Student: What makes this site hard to bind?

Tutor: It asks for two kinds of chemistry at once. Much of the surface is greasy, with leucines, Phe25 and Phe85, so it rewards water-shedding side chains. Yet it also has charged Lys91 and Asp95, and a strand, Lys101 to Leu105, whose backbone can pair with a binder's strand. The target is an isochorismatase family protein from Streptococcus mutans, and the binder is a 66-residue minibinder.

Student: Here are the two sequences we start from.
Target: MSKALIVIDIQEGLINLEPYARGQFIENTQKVIQHFRQHQDEVIFFRHSEGEGLLATETANWQIYHELQPYPEEKIVNKFYNSIFKETGLKEYLDSKGIDKLTLLECRQNFVLMFLQKWLLNMAISLS
Starting binder, our first parent sequence: MSEEKRKILGIIVFLLVIEALAEYKKLKEEDGNSNRTYPFIFFVDGFLVVIEIKDGEVDVDVYDNN

A model of the two together, with the target as the first chain:
Amino acid sequence: MSKALIVIDIQEGLINLEPYARGQFIENTQKVIQHFRQHQDEVIFFRHSEGEGLLATETANWQIYHELQPYPEEKIVNKFYNSIFKETGLKEYLDSKGIDKLTLLECRQNFVLMFLQKWLLNMAISLS
Amino acid sequence: MSEEKRKILGIIVFLLVIEALAEYKKLKEEDGNSNRTYPFIFFVDGFLVVIEIKDGEVDVDVYDNN
């Protein structure tokens, strides 16, 4: 049974917007990536790509965040929609490789969670 | 871990399950491969939370990320 880690939209322009999470989130992400590498499982990086704006293709902001250090053999997929399957060839690739477990890691939701956690803790303190 | 932090973690994990269920449904429709599973990784404070949905059952594993 083959497994893959999908690292979704951890890009220079997005990480630079979230200073509260940047150090810890990146360190945790590196640990997960290393875990998959150590087990010889695939690591696939997705870049959200735009014609213009913050994540315009071929800009510095569009690049995979530099501390992730993708290996040359690791697949990098550009996507133009929120879906990782739409017009990316991902389904055909996964099927051809017999990959049955697709572990997903996305930066935007993790940043929202850190903010929510702080908000809930502050609310609990105020009510006590 | 304090009781307050444990309660906050529980609330966050519950919200994560709701989010993961929505994403799972979307991925399943787009992928169409019934044999594929989609574990979702979240980092919550000092914990690694892995949520997997298979055949309508939700599996949540929480690991200390030290």

Tutor: The binder's first helix covers the target's leucines, and its first strand, around residues 37 to 43, pairs with the target's strand. Structures and effects alike are computed, not measured: each effect comes from how a structure prediction model scores the interface. A variant becomes the parent sequence only if it is predicted to bind better.

Student: Take Ile8Leu in the helix with Phe43Asn in the strand. Tighter, looser or the same?

Tutor: About the same, by prediction, so the parent sequence stays. Phe43 packs against the target's Phe25, Asn28, Val32 and Leu105. Asn43 keeps only Phe25 from that set but hydrogen-bonds to Thr29 and to the backbone of Phe25. Leu8 swaps packing on Leu120 and Leu121 for a light touch on Leu116. The modelled pose also shifts, so new polar contacts may be offsetting lost greasy ones.

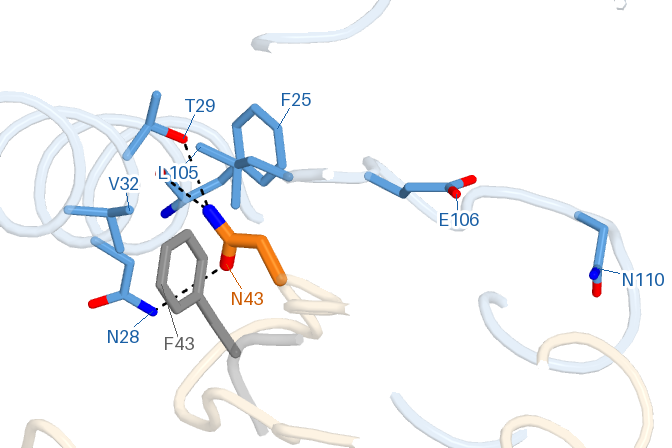
Phe43Asn, with the old side chain in gray, the new one in orange and target residues including Phe25, Asn28 and Thr29 in blue. Here and below, any dashes link polar atoms that lie close in one sampled model; the text follows the consensus of the predictions, so the two can differ.

Student: Does Ile41Leu in the strand, with Asn65Gly in a loop near the far end, cost any binding?

Tutor: No real cost is predicted, and no gain, so the parent sequence is unchanged. Leu41 still packs on the target's Val32 and Thr103 and keeps its backbone pairing with Leu104, losing only Leu105. Gly65 gives up a hydrogen bond to Asn28. Leucine is about as greasy as isoleucine, which probably explains the tolerance at 41.

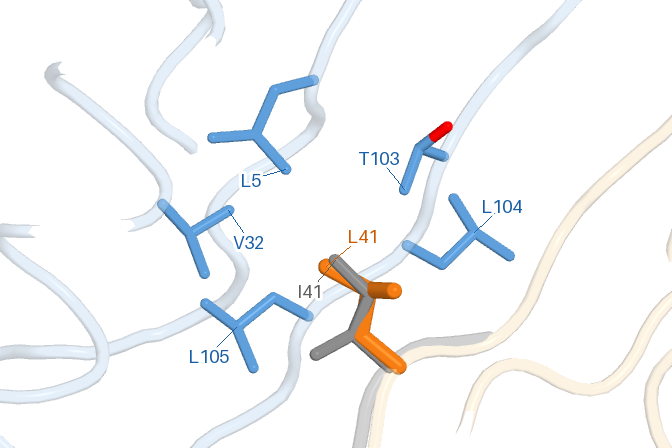
Ile41Leu beside the target's Val32, Thr103, Leu104 and Leu105.

Student: Is Ile12Ala in the helix, plus Asn33Lys in the loop before the strand, an upgrade?

Tutor: More of a sidegrade: predicted binding is level, and the parent sequence stands. Ala12 loses Ile12's packing on the target's Gln117 and Leu120, being too small to reach them steadily. Lys33 turns a hydrogen bond with Asp95 into a salt bridge. One change may be paying for the other, but the pair can't tell us.

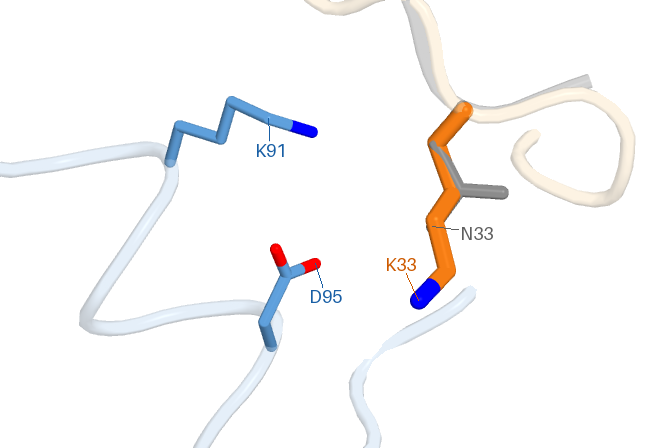
Asn33Lys near the target's Lys91 and Asp95.

Student: Is binding enhanced by Ile41Ser together with Asp45Ala, just past the strand?

Tutor: No, it is predicted to be severely diminished. The model no longer places the complex with confidence, so there are no new contacts to interpret. In the parent sequence, Ile41 packs on the target's Val32, Thr103 and Leu105, while Asp45's backbone hydrogen-bonds to Gln117. A small polar serine in that greasy spot is a plausible culprit, though Asp45Ala may share the blame.

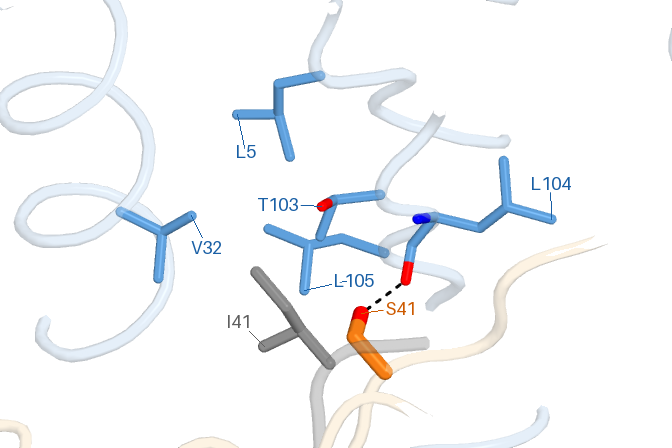
Ile41Ser beside the target's Val32, Thr103 and Leu105.

Student: Would Leu16Phe and Asp31Met, both in the helix, hurt how the binder sticks?

Tutor: Yes, they are predicted to hurt, so we keep the parent sequence. Phe16 still packs on the target's Leu113. Met31 touches Phe85 and Lys91 but loses Asp31's salt bridge and backbone hydrogen bond to Lys91. Losing a negative charge beside a lysine probably matters, though the two replacements aren't separated.

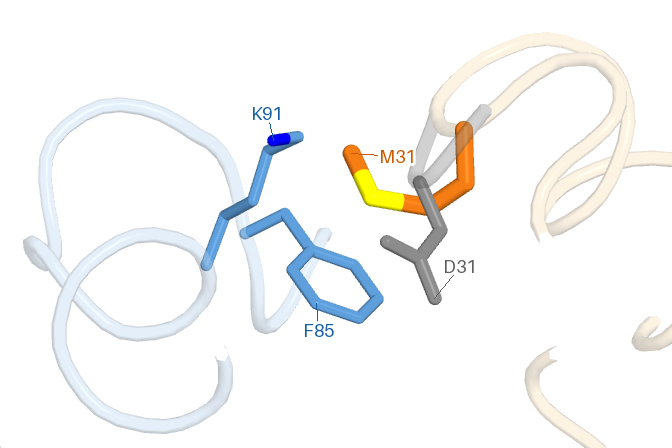
Asp31Met against the target's Phe85 and Lys91.

Student: Does Arg36Tyr, in the loop before the strand, with Val44Leu at the strand's end, outperform the parent sequence?

Tutor: No, it is predicted to underperform badly. Arg36 makes a salt bridge with the target's Asp95, and its side chain hydrogen-bonds to the backbone of Ile99. Tyr36 packs on Phe85, Leu94, Asp100 and Leu102 and hydrogen-bonds to Asp95, but carries no positive charge to match it. That loss is a likely factor. Leu44 merely drops a faint contact with Gln117.

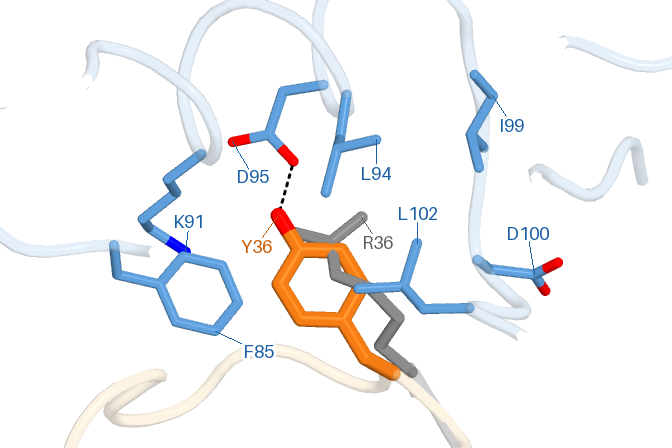
Arg36Tyr among the target's Phe85, Leu94, Asp95, Asp100 and Leu102.

Student: Your verdict on Arg36Asn with Thr37Tyr, its neighbor in the strand?

Tutor: Much looser, by prediction, and the model finds no dependable complex. What is at risk is Arg36's salt bridge with the target's Asp95, along with Thr37's backbone pairing to Asp100 and Leu102. Asparagine is neutral and shorter than arginine, which may be part of the problem, but Thr37Tyr could be too.

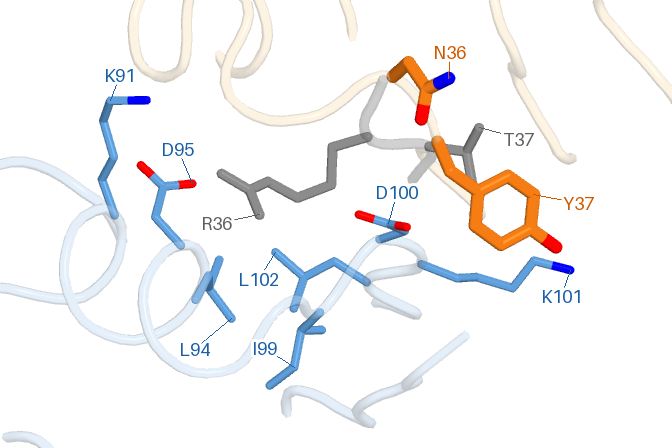
Arg36Asn and Thr37Tyr, laid onto the earlier design's pose, near the target's Asp95, Asp100 and Leu102.

Student: Does Arg36Glu, paired with Ile11Leu in the helix, cost us anything?

Tutor: Yes, a large loss is predicted, again without a trustworthy pose. Ile11 has no steady contact with the target in the parent sequence, so attention falls on 36. Glutamate puts a negative charge where arginine met the target's Asp95, and like charges repel. That is the likelier reason, not a proven one.

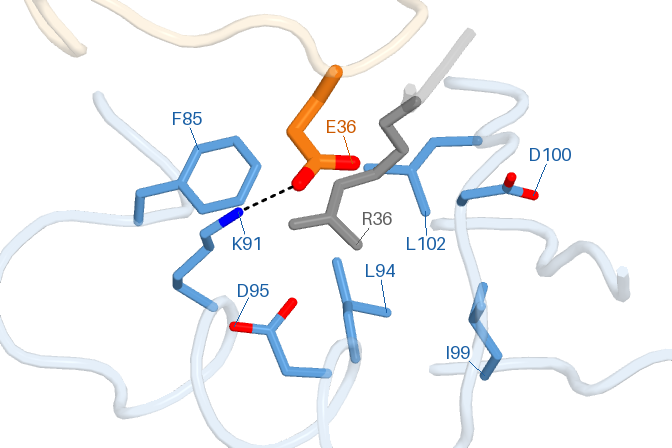
Arg36Glu near the target's Lys91, Asp95 and Ile99.

Student: Is Ile12Val with Ile41Val an upgrade?

Tutor: Neither up nor down, according to the model, so the parent sequence remains. Val12 keeps the target's Gln117 but loses Leu120. Val41 keeps Leu105 and the backbone pairing with Leu104 while losing Val32 and Thr103. Valine is only slightly smaller and still greasy, which may be why the trimming is tolerated.

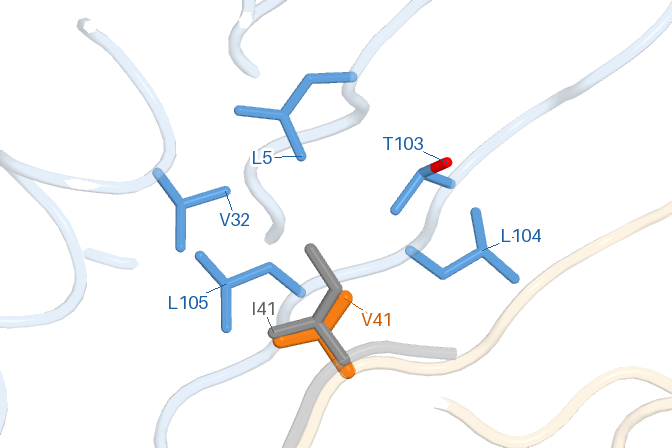
Ile41Val beside the target's Val32, Thr103, Leu104 and Leu105.

Student: Is binding enhanced by Ile12Leu in the helix with Tyr38Phe in the strand?

Tutor: Yes, enhanced, by prediction, and this variant becomes the parent sequence. Leu12 packs on the target's Leu113, Leu116 and Gln117, where Ile12 met Gln117 and Leu120. Phe38 keeps Tyr38's packing on Leu102 and adds Phe85. Losing tyrosine's polar hydroxyl plausibly suits those greasy neighbors, but the gain belongs to the pair.

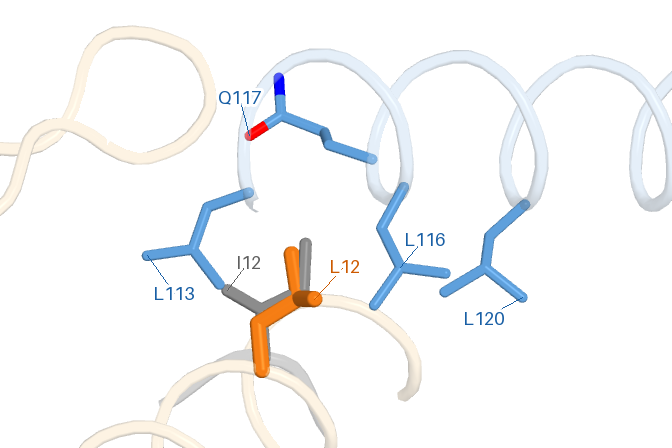
Ile12Leu facing the target's Leu113, Leu116, Gln117 and Leu120.

Student: Starting from that new parent sequence, would Leu12Asn and Phe43Tyr hurt?

Tutor: Yes, a great deal, the model predicts. Asn12 trades its packing on the target's leucines for a hydrogen bond to the backbone of Val112. Tyr43 packs on Gln24, Phe25 and Asn28 and hydrogen-bonds to Gln24, but loses Val32 and Leu105. The pose shifts as well. Polar groups in greasy places are a reasonable suspicion, with neither replacement singled out.

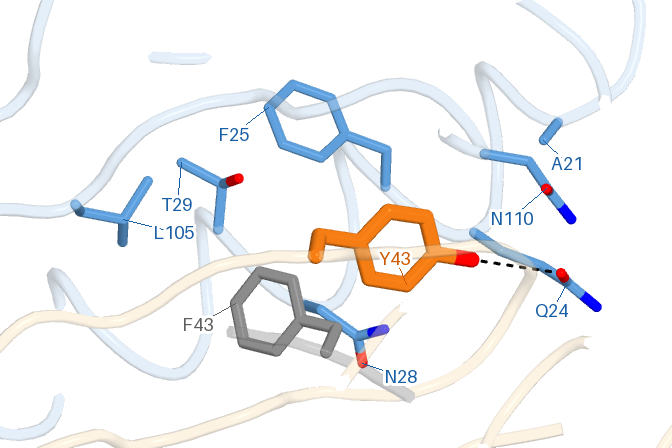
Phe43Tyr near the target's Gln24, Phe25, Asn28 and Leu105.

Student: Does Asn33Arg, with Asp45Gln, outperform the parent sequence?

Tutor: They are predicted to perform alike, so the parent sequence holds. Arg33 replaces a hydrogen bond to the target's Asp95 with a salt bridge. Gln45 keeps the backbone hydrogen bond to Gln117 but loses its side chain's contacts there. The added charge pairing may simply balance that loss.

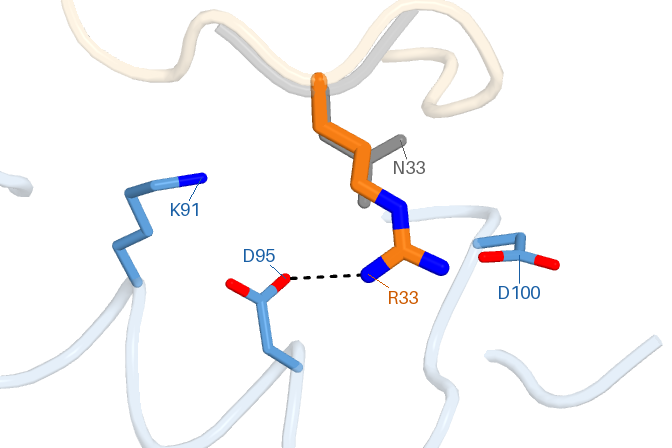
Asn33Arg near the target's Lys91, Asp95 and Asp100.

Student: Phe38Lys with Phe43Tyr: tighter, looser or the same?

Tutor: Far looser, by prediction, and no reliable pose comes back. In the parent sequence, Phe38 packs on the target's Phe85 and Leu102, and Phe43 on a pocket including Phe25 and Val32. A charged lysine is a poor match for Phe38's greasy surroundings, which probably contributes. Tyr43 is present in this failure too.

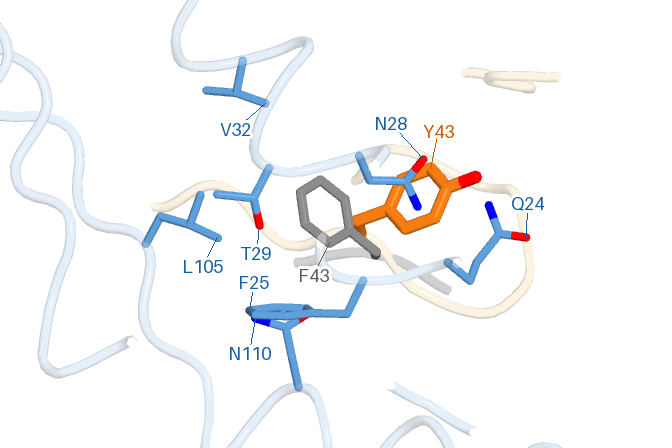
Phe43Tyr, laid onto the earlier design's pose, near the target's Phe25, Asn28, Val32 and Leu105.

Student: Does Asn33Met, with Pro39Thr in the strand, cost any binding?

Tutor: No, it is predicted to gain, and it becomes the parent sequence. Met33 gives up the hydrogen bond to the target's Asp95 and finds no steady contact. Thr39 keeps the backbone pairing with Leu104, adds Leu102, and still packs on Thr103, though not on Lys101. Proline's backbone is limited in hydrogen bonding and threonine's is not, so better strand pairing is a plausible source of the gain.

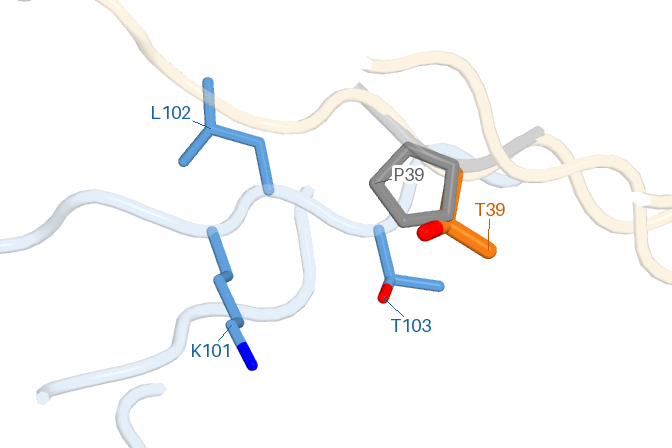
Pro39Thr along the target's Lys101, Leu102 and Thr103.

Student: On this newer parent sequence, is Leu12Ala with Leu27Pro, both in the helix, an upgrade?

Tutor: No, a steep downgrade is predicted. Ala12 has no steady contact, where Leu12 packs on the target's Leu116 and Gln117. Pro27 keeps Phe85 but loses Ile84, and nearby Asp31 loses its contacts with Phe85 and Lys91. Alanine at 12 was tolerated earlier, in another background, so proline, a known helix breaker, is the stronger suspect.

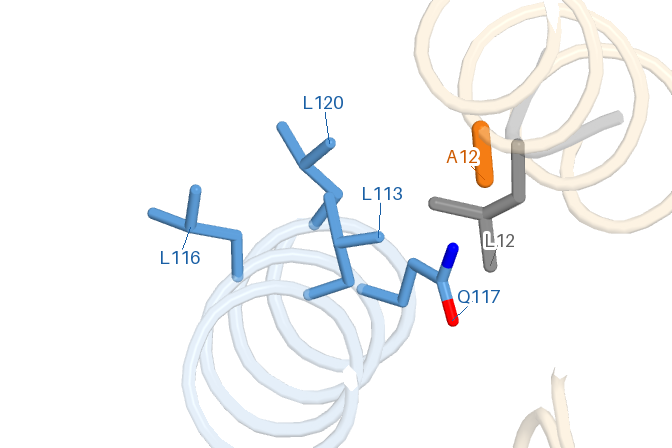
Leu12Ala facing the target's Leu113, Leu116, Gln117 and Leu120.

Student: Is binding enhanced by Glu23Arg in the helix with Ile41Val?

Tutor: It is essentially unaltered in the prediction, and the parent sequence stays. Arg23 gains a salt bridge with the target's Glu106, where Glu23 had no steady contact. Val41 again keeps Leu105 and the pairing with Leu104 but loses Val32 and Thr103. Leu12 also loses Leu116, so the new charge pair may only cover small losses.

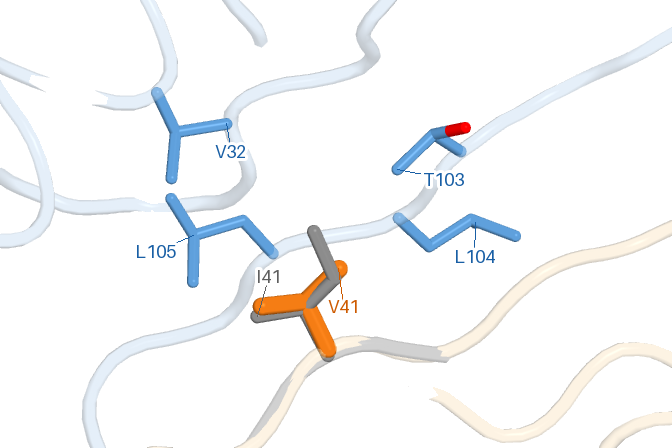
Ile41Val beside the target's Val32, Thr103, Leu104 and Leu105.

Student: Would Ile41Val hurt alongside Ile53Val, in the second strand?

Tutor: No, likely no real effect, so the parent sequence is kept. Val41 makes the same contacts as in the previous variant, and residue 53 has no steady contact with the target before or after. This fits the idea that valine is greasy enough for 41.

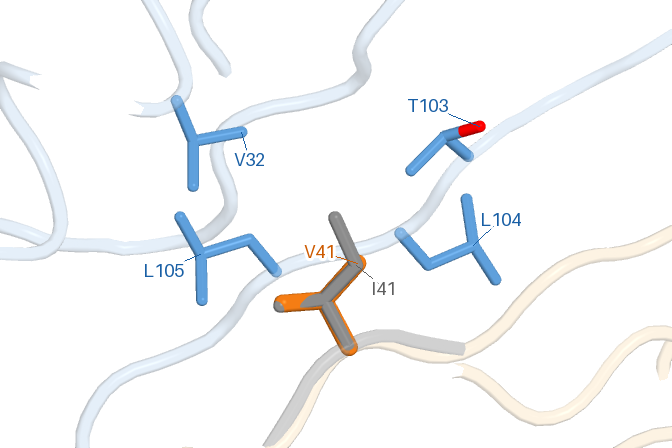
Ile41Val, paired here with Ile53Val, near the target's Val32, Thr103 and Leu105.

Student: Does Arg36Phe with Phe38Leu outperform the parent sequence?

Tutor: No, it is predicted to underperform. Phe36 packs on the target's Leu94, Ile99 and Asp100 but loses arginine's salt bridge with Asp95. Leu38 keeps Leu102 and loses Phe85. The missing charge is a likely cost, and the missing aromatic ring at 38 may be another.

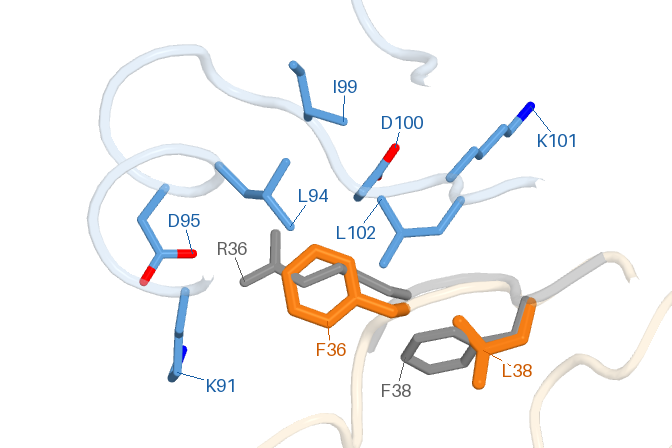
Arg36Phe and Phe38Leu near the target's Leu94, Asp95, Ile99 and Leu102.

Student: And Phe38Leu with Val44Ile: tighter, looser or the same?

Tutor: Looser, by prediction, so the parent sequence is retained. Leu38 packs on the target's Leu102 and Leu104 but again misses Phe85. Ile44 actually gains packing on Gln117. That points toward the loss of the aromatic ring at 38, without proving it.

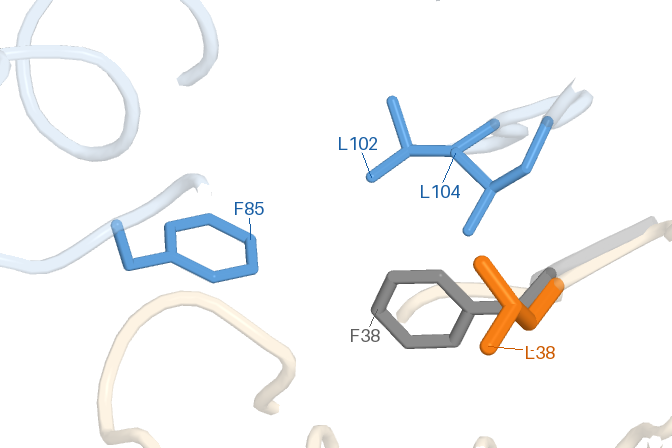
Phe38Leu near the target's Phe85, Leu102 and Leu104.

Student: So which design ends up best?

Tutor: The variant with Asn33Met and Pro39Thr, built on Ile12Leu and Tyr38Phe. It is predicted to bind better than the starting design; whether it binds in reality is unknown.
Final binder: MSEEKRKILGILVFLLVIEALAEYKKLKEEDGMSNRTFTFIFFVDGFLVVIEIKDGEVDVDVYDNN

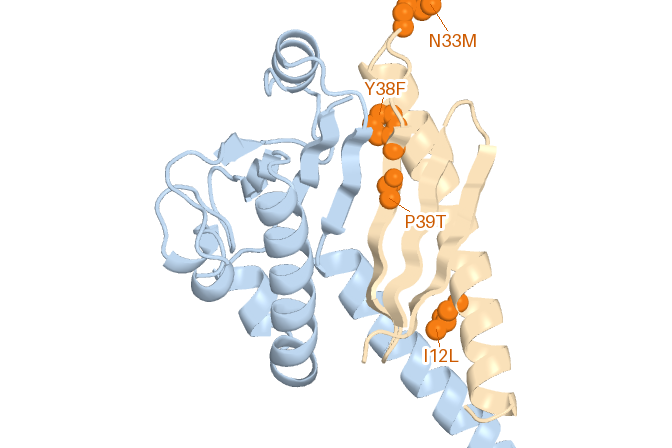
The whole final complex, with the target in pale blue, the binder in pale orange and the side chains that differ from the start as orange spheres.

Student: What does this target want from a binder, then?

Tutor: The predictions favor a greasy helix face, a well-paired strand and a few well-placed charges. At 12, leucine sits in the best design; alanine and valine were tolerated in place of isoleucine, while asparagine appeared only in a much weaker variant. At 38, favor phenylalanine, which reaches the target's Phe85 and Leu102; both leucine variants came out worse, and the lysine one far worse. At 41, isoleucine, leucine and valine all serve, but serine is a risk. At 43, phenylalanine is the safe choice: asparagine held level only with a shifted pose, and both tyrosine variants fell far behind.

Student: And the charged positions?

Tutor: Keep Arg36 facing the target's Asp95. Tyrosine, asparagine, glutamate and phenylalanine all came with losses, though always beside a second replacement. Asp31 near Lys91 looks worth keeping, on the evidence of one paired variant. Position 33 is forgiving: lysine and arginine held level, and methionine is in the best design. At 39, threonine looks better than proline for pairing with the target's strand, though it arrived together with Met33. Finally, avoid proline inside the helix, and avoid polar side chains where the target offers only grease.